A binder for the RNA polymerase sigma-70 region 2 domain-containing protein from Lachnospiraceae faced a mixed chemical problem. The site set exposed hydrocarbon on the target's helices beside long, charged side chains and polar loops, so a partner had to cover the nonpolar surface without stranding polar groups away from water. All structures and binding outcomes described here were predicted by computer, and none was measured.

The target sequence was: MEDQKIIALYFQRAETAITESKNKYSRLLLSISYGILKIMADAEECENDTYLKTWNAIPPKQPENLQAFLSKIVRNLSLDRYDSLHAEKRGGGEVPVVLEELSEVLPDKGAIPGESN

The starting binder, a 74-residue minibinder, was: QRYEGVKLDAEERRQFRRLMKDFMARFNAIFDAVPPEADDLPPEQNRQLDELSEEFDRGRDRIYDQAEERQRRQ

The predicted pose of the binder on its target:
Amino acid sequence: MEDQKIIALYFQRAETAITESKNKYSRLLLSISYGILKIMADAEECENDTYLKTWNAIPPKQPENLQAFLSKIVRNLSLDRYDSLHAEKRGGGEVPVVLEELSEVLPDKGAIPGESN
Amino acid sequence: QRYEGVKLDAEERRQFRRLMKDFMARFNAIFDAVPPEADDLPPEQNRQLDELSEEFDRGRDRIYDQAEERQRRQ
């Protein structure tokens, strides 16, 4: 679906706006968030929060590029979560990397493999 | 379900890691150059993001096509 049609669905308050956004952009948004967080469960939460923020921002915002708009939101949410996780681990703990299991989920949903070691 | 059941071997996982590293470096460079309050990217950054996203998709597909072919031969 063309981006301007998806944006029109947000203005109409049609929940299919979220479905169409997921169909088109979930793989990209998960890639961005996973690239920052390295934890698929957290990346999925940031993706979902991205659609919620978009739902609350459109209207009245009218992005000229929906891909860029969504990408900015997911990046900011992922960076905020990264900072929160690392502030809580002052004792030197590192964010667990559970990548091998998730690297096997590569259907059209855009699961992103990482370093298995 | 394009690549359902396809698993990357060790070399293919290394290739994917390099793809992700390049993607994230270029993605962050695009957004680091934009004011935090801006709702829209300038036209050049929009073009760069569109190109980067397409390059990433092609690179991912190439790696998984390679892995799918390898699995089929074995």

The binder's first helix laid Phe23, Met24 and Phe27 against target Ile32, and Phe31 against target Ser71, Lys72 and Arg75. The following loop reached target Lys61 and Glu64, while the second helix met target Asn65, Gln67 and Arg27. Each round mutated the best binder so far, called the parent sequence.

The first round combined Met20Tyr with Asp40Asn, and predicted binding was improved. Met20, in the first helix, had only grazed target Ser31 and Gly35. Tyrosine hydrogen-bonded to the backbone of both and, in a shifted pose, rested against target Ser31, Tyr34, Val97 and Leu102. In the loop, Asn40 kept aspartate's hydrogen bond to the backbone of target Glu64 while removing a negative charge from beside that acid. Either mutation could have helped, and both entered the parent sequence.

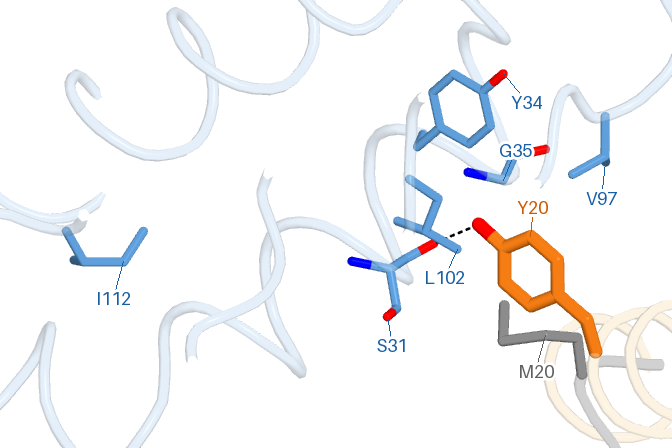
Met20Tyr near target Ser31, Tyr34 and Gly35, with the old side chain gray, the new one orange and target residues blue. The close-ups each come from a single predicted structure, whose polar contacts are dashed; the discussion ignores those that don't recur across predictions.

Tyr20Phe followed, and predicted binding was sharply reduced. The ring still lay against the target at Ser31, Gly35, Leu99 and Leu102, but both backbone hydrogen bonds disappeared. Since only a hydroxyl had been removed, that group appeared to be an important anchor. Tyr20 stayed.

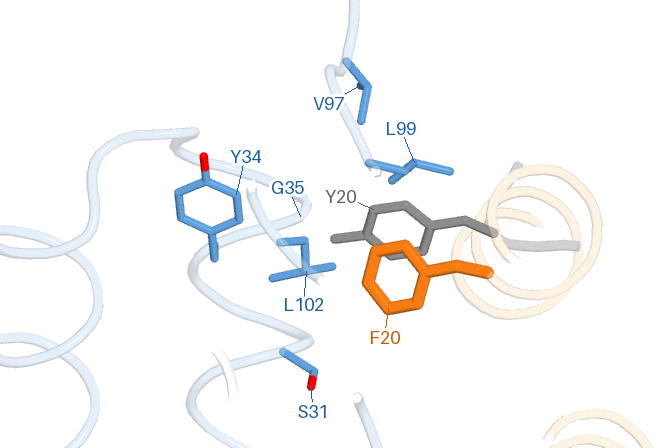
Tyr20Phe beside target Ser31, Gly35, Leu99 and Leu102.

With Asn28His and Leu49Phe, predicted binding was improved. His28 preserved the first helix's hydrogen bond to target Arg75 and added contact with target Ile36. On the second helix, Phe49 covered target Gln67 and Ala68, as leucine had, and extended to Ser71. Binder Val34 also met target Lys72. The rings probably filled the interface more fully, though their shares could not be separated. Both were carried forward.

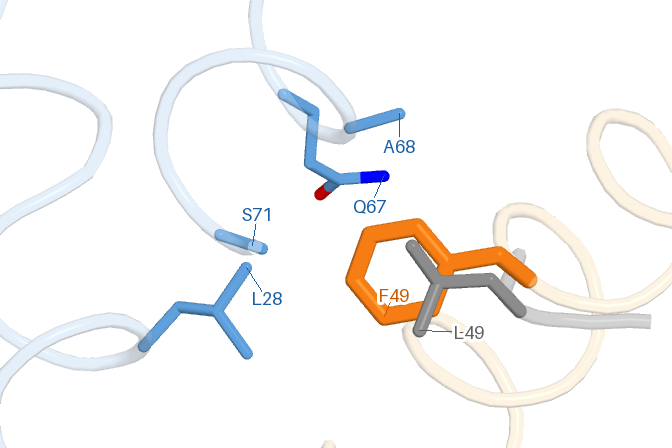
Leu49Phe with target Gln67, Ala68 and Ser71.

Glu4Asp and Phe27Val left predicted binding essentially unchanged. Position 4, in the binder's N-terminal loop, had no lasting contact in either form. Val27 held on to target Ile32 but fell short of target Arg75. New contacts elsewhere, including binder Met24 with target Ile36, may have compensated. Neither mutation was kept.

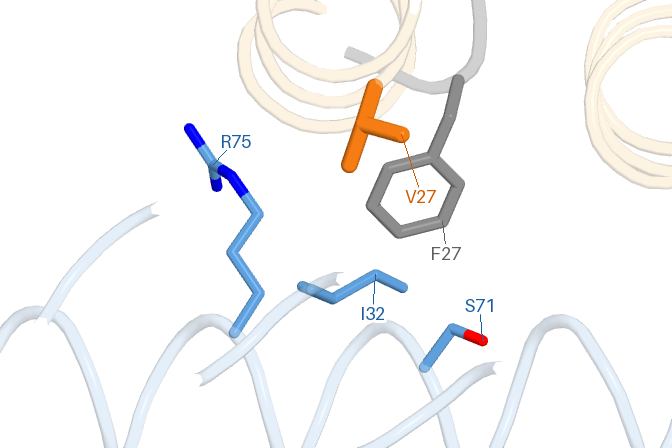
Phe27Val near target Ile32, Ser71 and Arg75.

The next round paired Glu4Leu with Phe49Tyr, and predicted binding was about the same. Leu4 found no steady partner. Tyr49 retained the ring's contacts and added a hydrogen bond to target Ser71, but the pose moved and other interactions lapsed, among them binder Asp50's bond to target Gln67. Gains and losses seemingly cancelled, and the parent sequence stood.

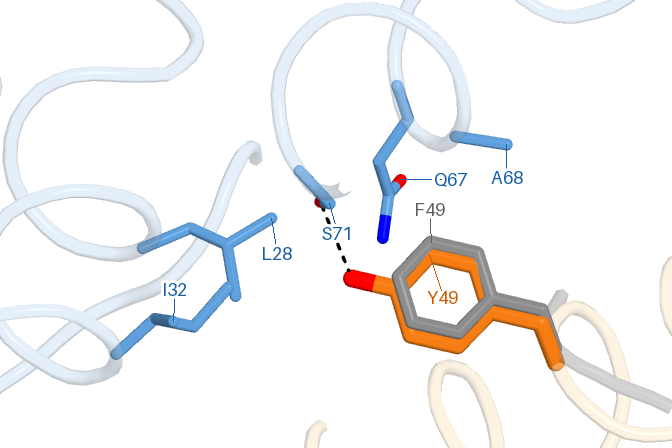
Phe49Tyr with target Gln67, Ala68 and Ser71.

Leu8Arg together with Asp39Ser greatly reduced predicted binding and was discarded. Neither residue at loop position 8 engaged the target consistently. Asp39 had formed a salt bridge with target Lys61, whereas the short, neutral serine merely brushed it. The binder shifted, and its Tyr20 lost the bond to target Gly35. The missing charge pair was the likelier cause, although it was not tested alone.

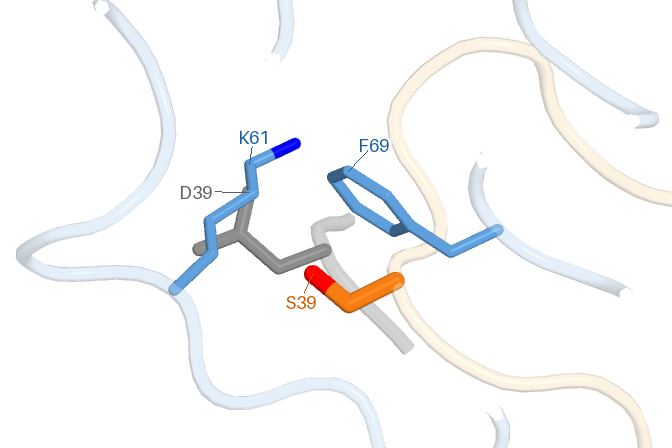
Asp39Ser beside target Lys61 and Phe69.

After Leu8Ile and Asn40Ser, predicted binding was little changed. Position 8 remained disengaged, and Ser40 gave up asparagine's contact and backbone hydrogen bond with target Glu64. That bond thus seemed dispensable. The parent sequence was retained.

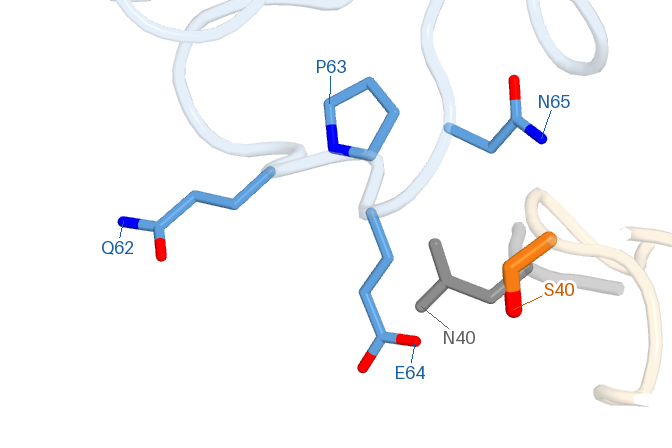
Asn40Ser near target Pro63, Glu64 and Asn65.

Arg13Tyr and Tyr20Arg came next, and predicted binding was reduced. Arg13, in the first helix, had lacked a steady partner, and tyrosine only skimmed target residues 101 to 103. In an altered pose, Arg20 touched target Tyr34 and paired with target Glu104, abandoning the backbone bonds to Ser31 and Gly35. The salt bridge was apparently a poor substitute, and the pair was dropped.

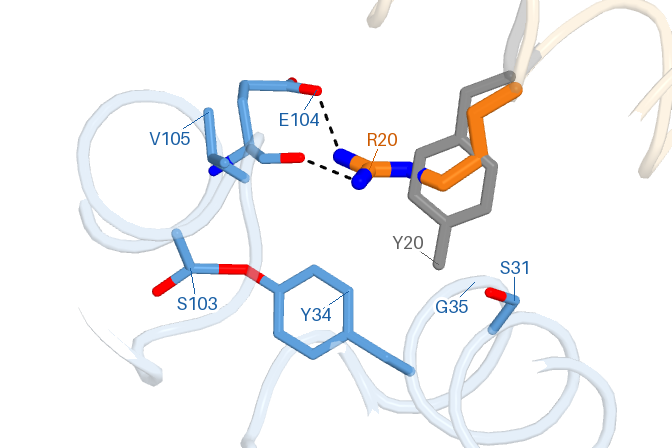
Tyr20Arg among target Ser31, Tyr34, Gly35 and Glu104.

On its own, Phe31Asn reduced predicted binding severely. Phenylalanine had lain across target Ser71, Lys72 and Arg75, where a ring could cover the hydrocarbon stems of the two basic side chains. With the small, polar asparagine, the binder could not be placed reliably at all, suggesting that this packing underpinned the interface. Phe31 remained.

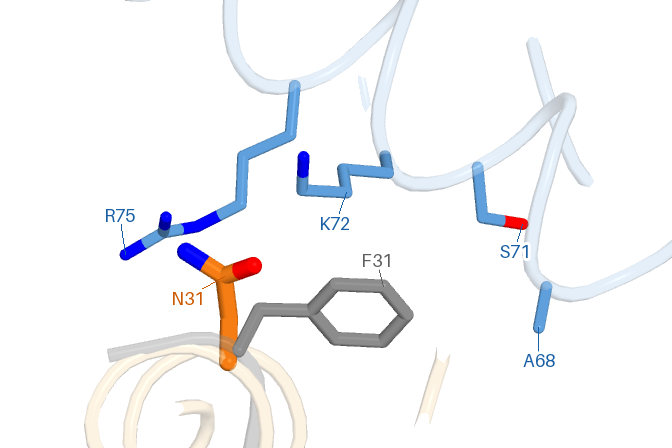
Phe31Asn, superimposed on the parent's pose, with target Ser71, Lys72 and Arg75.

Val6Leu with Tyr64Leu made no appreciable difference to predicted binding. Neither the N-terminal loop position nor the second-helix position held a stable contact before or after, and the mutations were set aside.

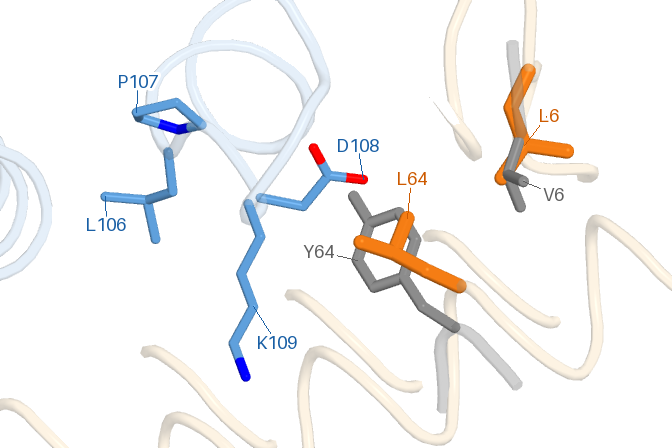
Tyr64Leu and Val6Leu, shown with target Leu106 through Lys109.

For Gly5Ala and Tyr64Phe, predicted binding was effectively unchanged. Loop position 5 stayed free of the target. Phe64 gained a nonpolar contact with target Leu106, evidently worth little, and neither mutation was adopted.

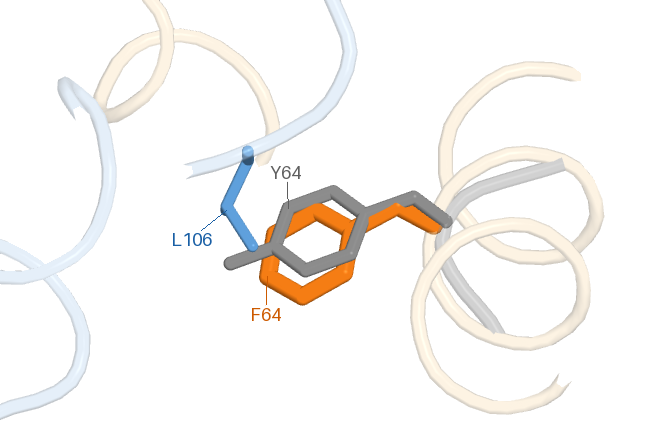
Tyr64Phe near target Leu106, with the old binder superimposed on the new pose.

Arg2Gln and Gly5Ile left predicted binding much as it was. Both N-terminal positions lacked persistent contacts in either form, although the pose shifted and binder Phe16 reached target Leu99. The parent sequence continued unaltered.

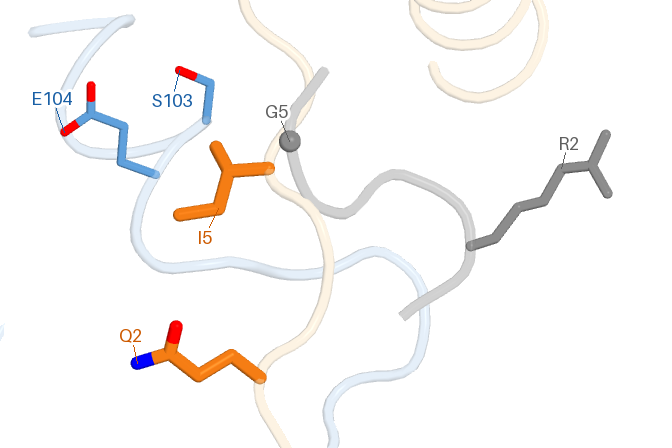
Gly5Ile and Arg2Gln with target Ser103 and Glu104, the old binder overlaid on the new pose.

The single mutation Arg60Tyr improved predicted binding. Arg60, on the second helix, had pressed its positive charge close to target Arg27. Tyrosine lay against that arginine and target Ile112, and hydrogen-bonded to the latter's backbone. As the pose adjusted, binder Asp57 formed a salt bridge with target Arg27. Replacing repulsion with aromatic packing plausibly explained the gain, and Tyr60 joined the parent sequence.

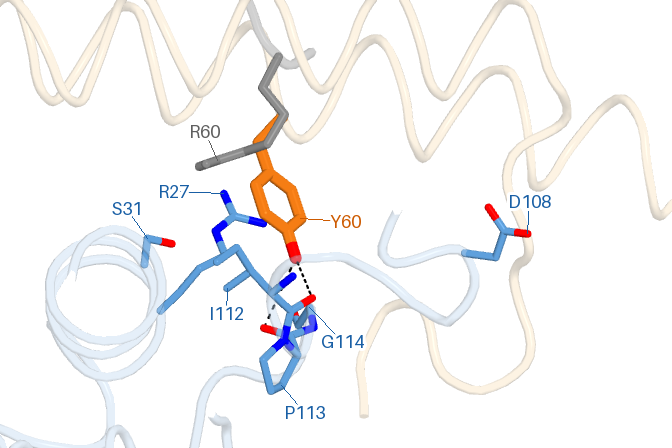
Arg60Tyr beside target Arg27 and Ile112.

Under Arg17Met, predicted binding was nearly the same. This first-helix position made no sustained contact with either side chain, and arginine was left in place.

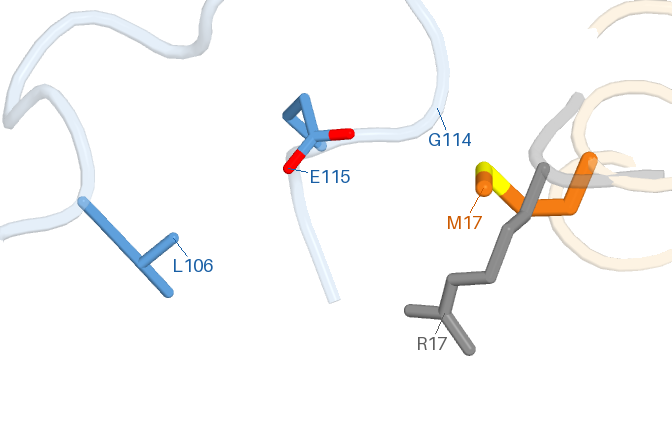
Arg17Met, shown with target Leu106, Gly114 and Glu115.

Leu8Ala and Asn46Leu reduced predicted binding. Leu8 had only just reached target Asp108, whereas Ala8 and binder Val6 made backbone hydrogen bonds with target Glu104 and Leu106, respectively. On the second helix, Leu46 still touched target Asn65 but could not reproduce asparagine's hydrogen bond. The shifted binder also lost both Tyr20 bonds and the link from its Asp50 to target Gln67. These losses presumably outweighed the gains, and neither mutation was retained.

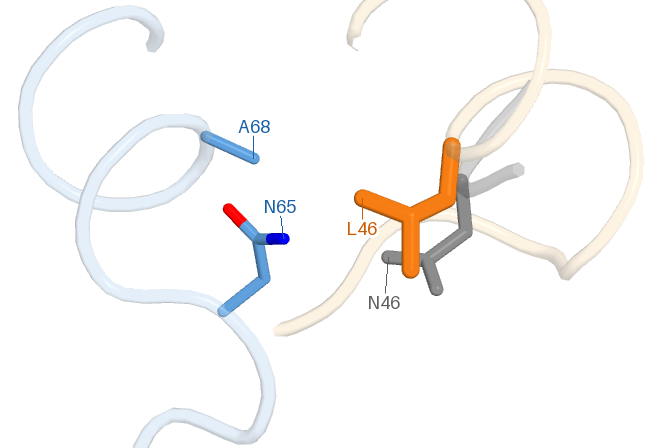
Asn46Leu near target Asn65 and Ala68.

When Phe49Leu was combined with Tyr60Gln, predicted binding was reduced. Leu49 no longer reached target Ser71. Gln60 hydrogen-bonded to target Arg27 but released target Ile112, and the pose moved. The result suggested that aromatic surface mattered at one or both positions, and the parent sequence kept its rings.

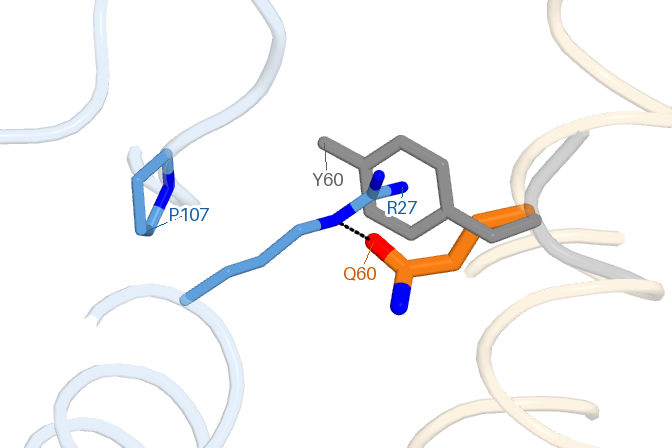
Tyr60Gln with target Arg27 and Pro107, the old binder placed on the new pose.

Tyr60Phe left predicted binding largely unchanged. The ring still rested on target Arg27, though the contact and hydrogen bond with target Ile112 were gone. Unlike position 20, this site seemed to need the ring more than the hydroxyl. Tyr60 was retained.

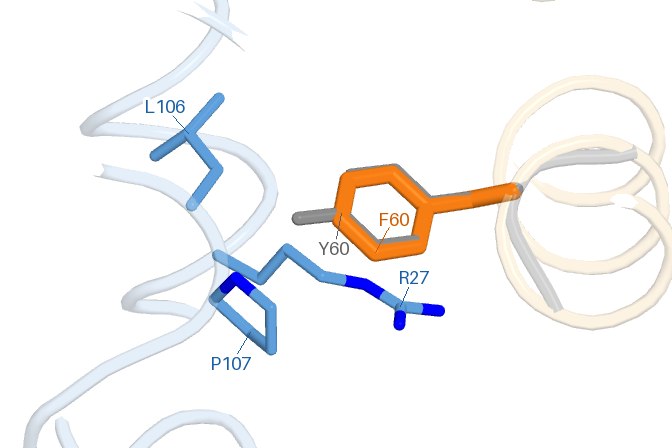
Tyr60Phe beside target Arg27, with the old binder overlaid on the new pose.

With Tyr20Ile and Asp61Gln, predicted binding was reduced. In a shifted pose, Ile20 met target Leu99 and Leu102 in place of Ser31, Tyr34 and Gly35, and offered no hydrogen bonds. On the second helix, Gln61 surrendered aspartate's salt bridge to target Arg27. Either loss could have contributed, and both mutations were discarded.

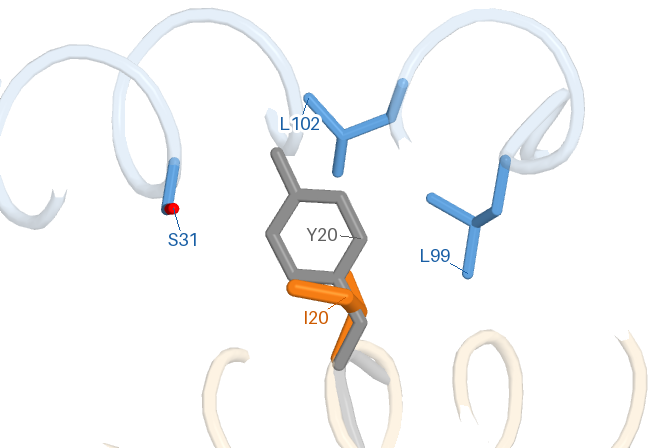
Tyr20Ile near target Ser31, Leu99 and Leu102, with the old binder superimposed on the new pose.

The best design overall carried Met20Tyr, Asn28His, Asp40Asn, Leu49Phe and Arg60Tyr. Its predicted binding was greatly improved over the start, and its interface was modelled with confidence.

Its sequence was: QRYEGVKLDAEERRQFRRLYKDFMARFHAIFDAVPPEADNLPPEQNRQFDELSEEFDRGYDRIYDQAEERQRRQ

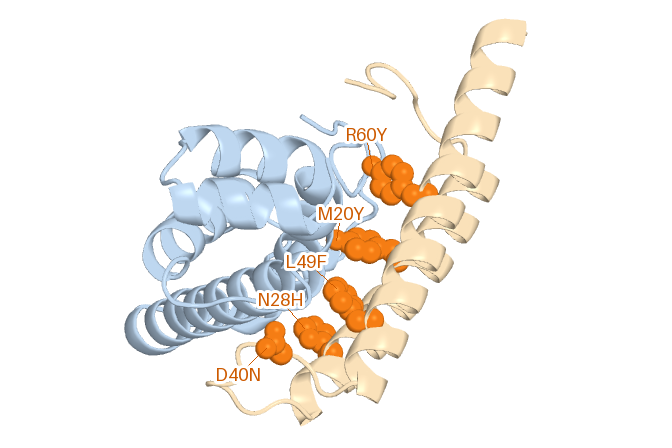
The final complex, with the target pale blue, the binder pale orange and side chains that differ from the start as orange spheres.

The predictions most clearly favored three binder rings: tyrosine at position 20, bonded to the backbone of target Ser31 and Gly35; phenylalanine at 31, against target Lys72 and Arg75; and tyrosine or phenylalanine at 60, on target Arg27. Paired mutations lent less direct support to binder His28, an aromatic residue at 49, Asp39 opposite target Lys61, Asn46 opposite target Asn65, and Asp61 opposite target Arg27. Nonpolar binder residues at 23, 24 and 27 covered target Ile32, with valine tolerated at 27.

The predictions disfavored losing the hydroxyl at binder position 20, putting a small polar residue at 31, or facing target Arg27 with a positive charge. Mutations in the N-terminal loop brought no predicted gain, and additional contacts were no guarantee of one, particularly when established bonds were lost in exchange.